# Shaping a minibinder for D-aminoacyl-tRNA deacylase

The target is D-aminoacyl-tRNA deacylase from Eremothecium gossypii, an enzyme that removes D-amino acids from mischarged tRNAs. The site is an exposed strand edge, together with the neighboring sheet face and loops.

Target sequence: MRVVIQRVSQASVVVENKLISSIKTGYMLLVGISTEDTIADIEKSVRKVSGLRLFPDDSNAQWKRSIKDIGGEVLSISQFTLIARTKKGTRPDFHEAQKGHLALEMYDRFLDLLRQELGEKQVQDGEFGAMMSCSLTNEGPVTIIYDTKE

Starting binder, 69 residues: GKKMYLSVTLIIRQGDEVRRYSFRLSKNEDDKFDFAEALEIAQSIAARYPGGKAELTMTPVESDDDDDQ

Predicted complex (target, then binder):
């Protein structure tokens, strides 16, 4: 399981000129889940995202506060390559469609656990399968790539 | 016919300096846009300017295509 973590002061997703999701200070995540990932990988990723201290404290000392400590928000976007193989208007490989469904179930579990950790309203998602326009402002810049298999 | 590209615009603000980068990605071998690749490219550029702000927009766009553009 791979999670690309962007520290942001804002992020948003627009689909067909309509704002789908919008956050202020927090993280924008790109989440890649394969069918071979387990609940243990998801739990590791949730702990990492919630526990990383990438924010300053009240005295502006860097790397002191977690996203949970500051009440920050998360905008999570699934980057699932198995589903990306399904072309619009063509027949998907039946085995690929099954793998995509399983990865989506695991991704939904990731969102559920992250919401349990950070708060239900603190976690927003993109629109699965849609032509999303993603915008963000990375502060720093700060980007962390976390892979549960490394 | 028209083809779809992922248009990536990166604006880096560092003090009073503003730098603009733009590029396009075609779909990957799975016929999908790889947002992670777009972010990695943008991150490698932005890492040259520590202490700044990197404003990134990744938007699917249609482009007229005379076969290889």

Binder strand 3 pairs with the target strand running from S133 to E139, while binder helix 1 lies across target L30, P141 and T143. All structures and binding changes here are computed, and none has been confirmed by measurement. Each round edits the best design so far, called the reference. Residues belong to the binder unless labeled as the target's.

## Strand 3 and its approach loop

Round 1 changes G to W at position 52, and recognition of the target is predicted to be poorer. G52, in the loop before strand 3, makes a backbone hydrogen bond with target G140. Tryptophan loses it and only grazes target N138 and G140, while K53 stops packing against target E139. Glycine's flexibility may help this loop approach closely.

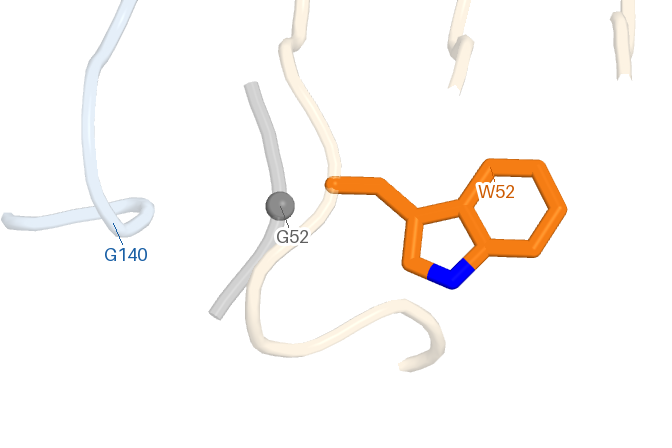
G to W at position 52 near target G140, with the old side chain gray, the new one orange and target residues blue. Dashes in these pictures mark polar contacts in a single prediction; the description keeps to bonds found in a majority of the models.

Round 2 tries T to Q at position 57, and the predicted binding advantage goes to the reference by a wide margin. T57 hydrogen-bonds to target S135, whereas the variant cannot be placed reliably. Short, beta-branched threonine favors strands, and glutamine may be too long and flexible here.

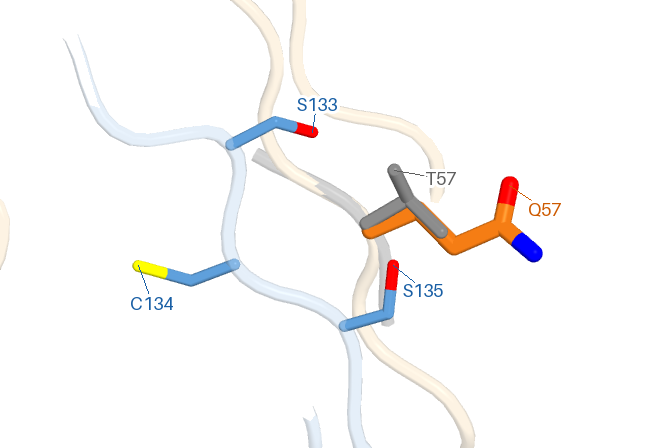
T to Q at position 57, overlaid on the reference pose, with target S133, C134 and S135.

Round 3 combines E to L at position 55 with L to F at position 56. The modelled interaction suffers badly. In the reference, E55 rests on target T137, and L56 both packs against target L136 and pairs with its backbone. The variant's pose is uncertain, so I can't say which edit does the damage.

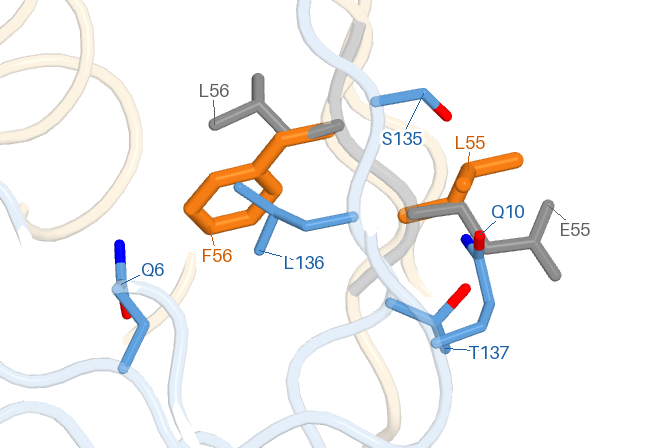
E to L at 55 and L to F at 56, with target Q6, Q10 and S135 to T137.

Round 4 pairs A to L at position 54 with L to F at position 56, and the computed complex appears less stable. A54 normally bonds backbone to backbone with target N138. Both edits add bulk on the same face of the strand, so crowding is plausible, but there is no dependable pose to check.

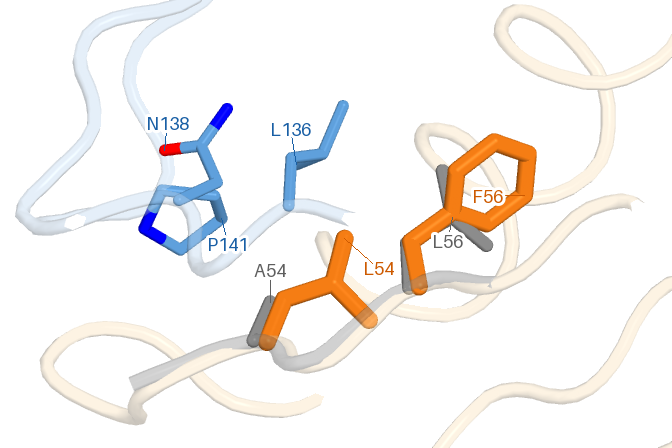
A to L at 54 and L to F at 56, with target L136, N138 and P141.

Round 5 makes A to I at position 36 and L to F at position 56. Predicted recognition is poorer. A36, in helix 1, only brushes target L30 and Q79, and the variant again has no clear placement. The recurring phenylalanine is a suspect, though it always has a partner edit. The starting design remains the reference.

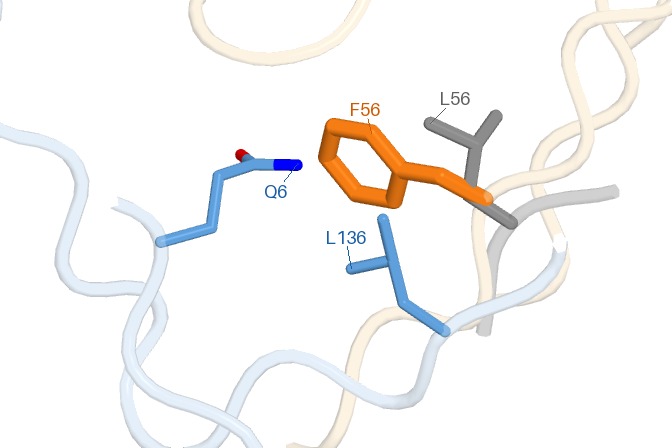
L to F at position 56, with target Q6 and L136.

## Helix 1 and its surroundings

Round 6 brings D to E at position 31 and A to V at position 47. Predicted binding favors the variant, so both edits carry forward. Loop position 31 has no lasting target contact with either acid, and helix position 47 just skims target P141 before and after. The contacts don't explain the gain.

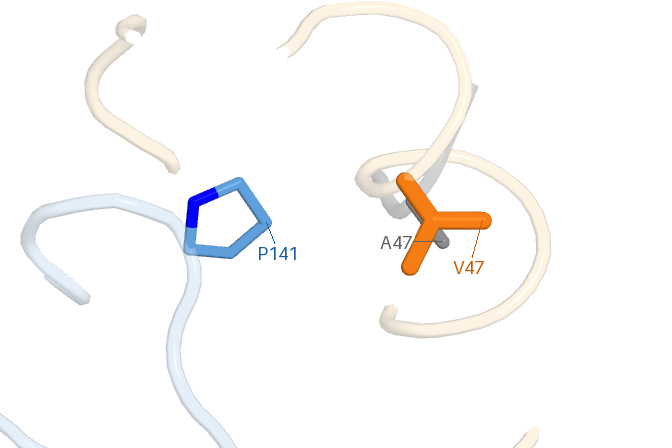
A to V at position 47, beside target P141.

Round 7 changes F to Y at position 35, and the modelled interaction benefits, making this the new reference. F35 packs against target L30, Q79 and C134, with a hydrogen bond to Q79 involving backbone. Tyrosine stays against target C134, packs on target M132 and hydrogen-bonds to the M132 backbone. The added hydroxyl probably pays off because it finds a polar partner while the ring keeps packing.

Elsewhere, M4, K53 and M58 gain packing on target M131, T137 and C134, respectively. L39 leaves target Q6, and T57 loses its bond to target S135, so that bond alone is unlikely to explain round 2.

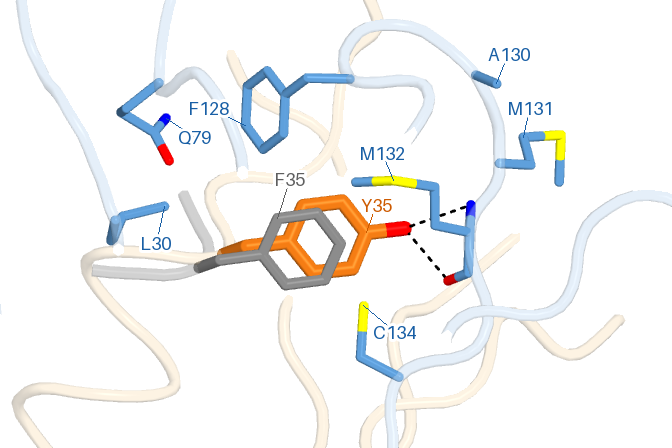
F to Y at position 35, with target residues including L30, Q79, M132 and C134.

Round 8 introduces M to R at position 4 and F to W at position 33. The computed complex appears about as stable as the reference, and neither edit is kept. Arginine gives up the strand 1 contact with target M131. Tryptophan, in the loop before the helix, keeps phenylalanine's packing on that methionine and adds a backbone hydrogen bond to target Q79. Gains and losses may cancel.

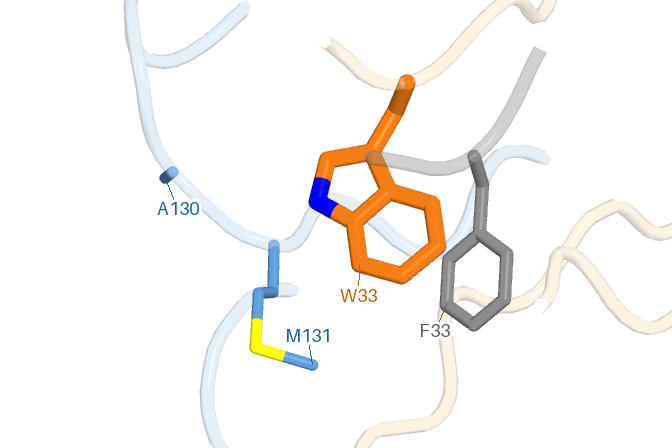
F to W at position 33, with target A130 and M131.

Round 9 makes K to R at position 3 and V to S at position 47. Predicted recognition is intact but no better, so the reference stays. Position 3 has no steady hold on the target either way, and serine skims target P141 as valine did. Both look like tolerant, peripheral positions.

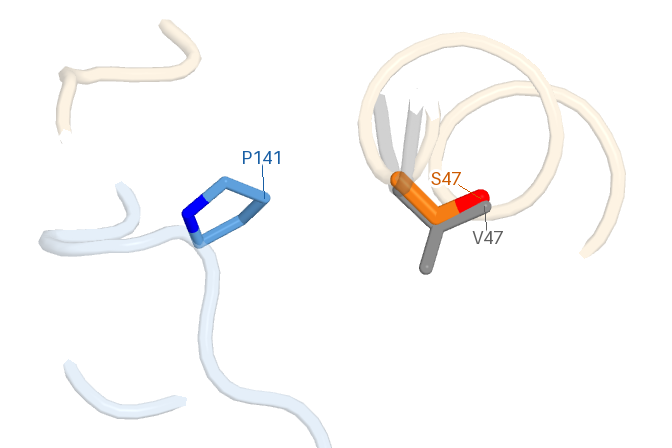
V to S at position 47, beside target P141.

Round 10 combines E to R at position 37 with L to V at position 39. The predicted advantage goes to the variant, which becomes the reference. Helix position 37 stays clear of the target. V39 keeps leucine's packing on target L30 and adds target Q6. T57 regains its bond to target S135, although F33, M58 and P60 each lose some packing. A compact side chain may seat the helix better, but the charge reversal could also contribute.

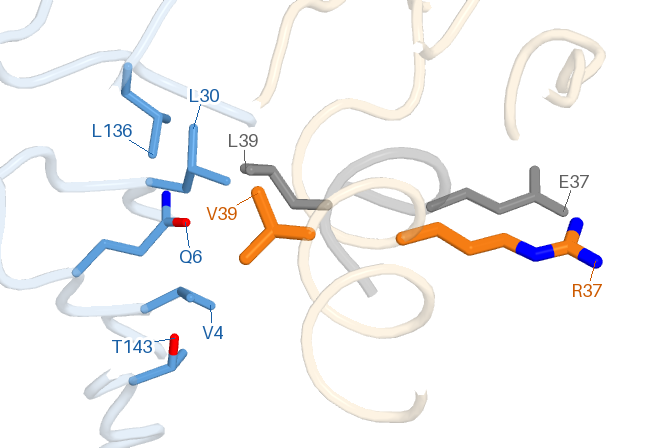
L to V at 39 and E to R at 37, with target V4, Q6, L30, L136 and T143.

## The flanking loops and the sheet face

Round 11 tries K to R at position 32 and L to H at position 56. The modelled interaction suffers heavily. K32 has no stable target contact, and arginine only grazes target F80 and F128. H56 keeps the backbone bond and packing with target L136, while T57 loses its bond to target S135. A polar ring against a greasy leucine is a plausible cost, though this pair of edits can't establish it.

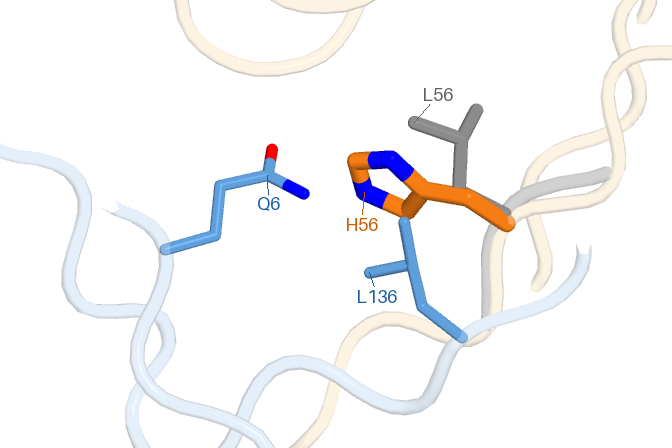
L to H at position 56, with target Q6 and L136.

Round 12 pairs K to P at position 32 with G to W at position 52. The computed complex appears about equally stable, so the reference is unchanged. Proline gains packing on target F80 and T81, while tryptophan again loses the backbone bond to target G140. The new packing may offset the penalty from round 1, but the rest of the binder has also changed since then.

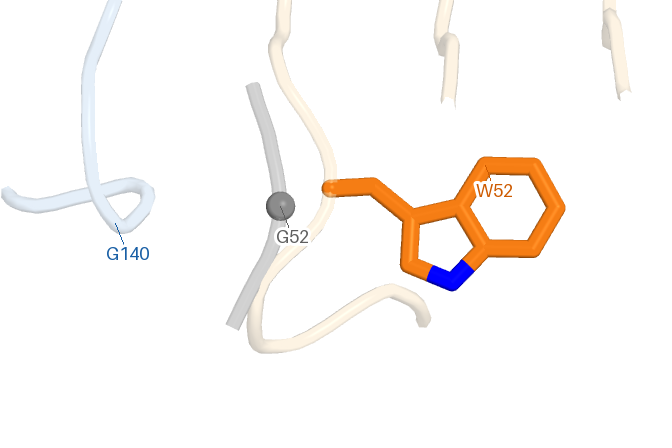
G to W at position 52, near target G140.

Round 13 makes V to Y at position 39 and G to L at position 51. Predicted recognition is much poorer. Tyrosine keeps valine's contacts, reaches target V4 and T143, and hydrogen-bonds to target Q6 and T143. L51 keeps the loop's backbone bond with target G140. However, A36 and T57 lose their bonds to target Q79 and S135. Despite its added contacts, the ring may wedge the helix out of place, or leucine may strain the loop.

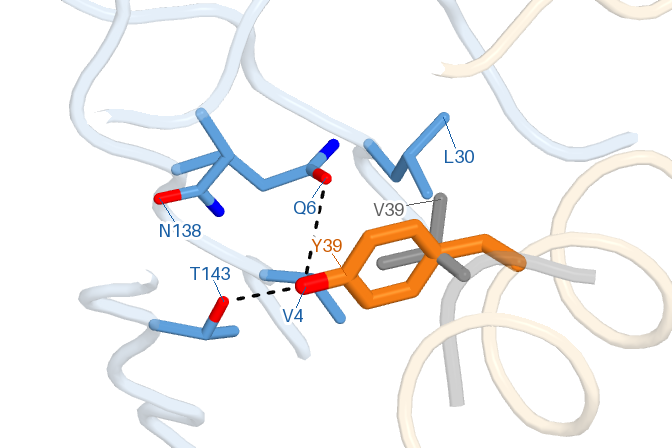
V to Y at position 39, with target V4, Q6, L30, N138 and T143.

Round 14 combines K to L at position 32 with L to F at position 56, and predicted binding favors the reference. Like lysine, L32 makes no persistent target contact. F56 preserves the pairing and packing with target L136, but the neighboring T57 bond to target S135 disappears. I'd infer that a rigid ring fits here less well than leucine.

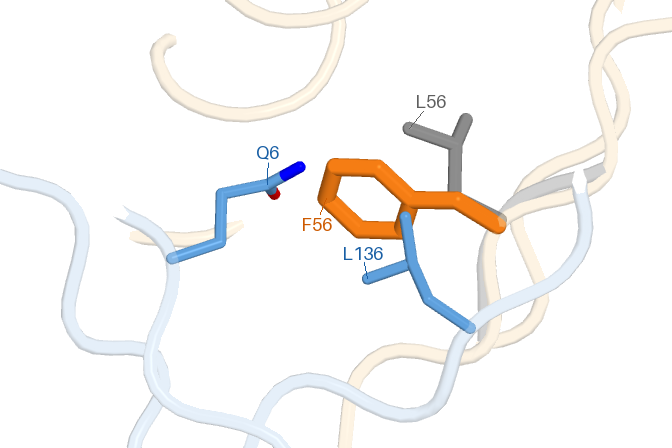
L to F at position 56, with target Q6 and L136.

Round 15 joins V to A at position 39 with L to F at position 56. The modelled interaction suffers severely. Alanine hardly reaches target Q6 and L30, which valine packed against. F56 again holds target L136 while T57 loses its bond, and new packing by E40 and M58 doesn't compensate. The steeper drop than in round 14 suggests that alanine underfills this spot.

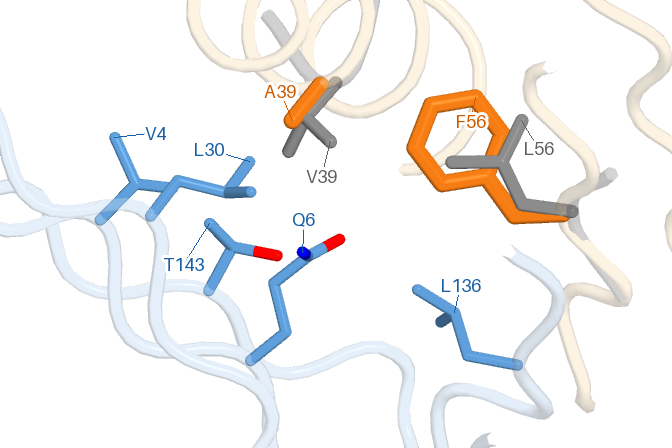
V to A at 39 and L to F at 56, with target V4, Q6, L30, L136 and T143.

Round 16 makes F to T at position 33 and A to L at position 36. The computed complex appears less stable. Threonine loses phenylalanine's light touch on target M131. Leucine loses the backbone hydrogen bond from position 36 to target Q79 and only brushes nearby residues. Its bulk may hold the start of the helix away, although either edit could be responsible.

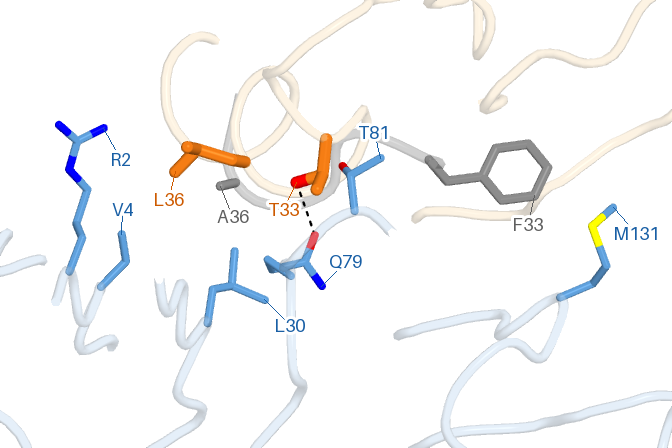
F to T at 33 and A to L at 36, with target residues including L30, Q79 and M131.

## The whole interface

The best design comes from round 10, and is predicted to bind far better than the start, with a confidently modelled interface. It carries D to E at 31, F to Y at 35, E to R at 37, L to V at 39 and A to V at 47.

Final sequence: GKKMYLSVTLIIRQGDEVRRYSFRLSKNEDEKFDYARAVEIAQSIAVRYPGGKAELTMTPVESDDDDDQ

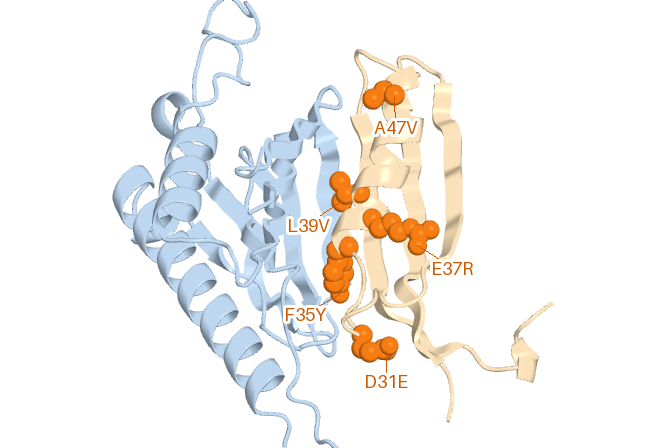
The final complex, with the target pale blue, the binder pale orange and side chains that differ from the start as orange spheres.

The predictions favor a binder whose A54, L56 and M58 backbones pair with target N138, L136 and C134. Keep threonine at 57 and leucine at 56, and avoid rings at 56, since every variant with one fared worse. Glycines at 51 and 52 are the safest way to approach target G140. In the final model, K53 also forms a salt bridge with target E139, and Q43 hydrogen-bonds to target T143.

On the helix, the best-supported gain is tyrosine at 35, which combines ring packing with a hydrogen bond to the target M132 backbone. The models favor a small residue at 36 and a compact hydrophobic one such as valine at 39, over target Q6 and L30. Variants with extra bulk at 36, or with alanine or tyrosine at 39, all fell behind, though each carried another edit. Peripheral positions 3 and 47 appear to leave more freedom.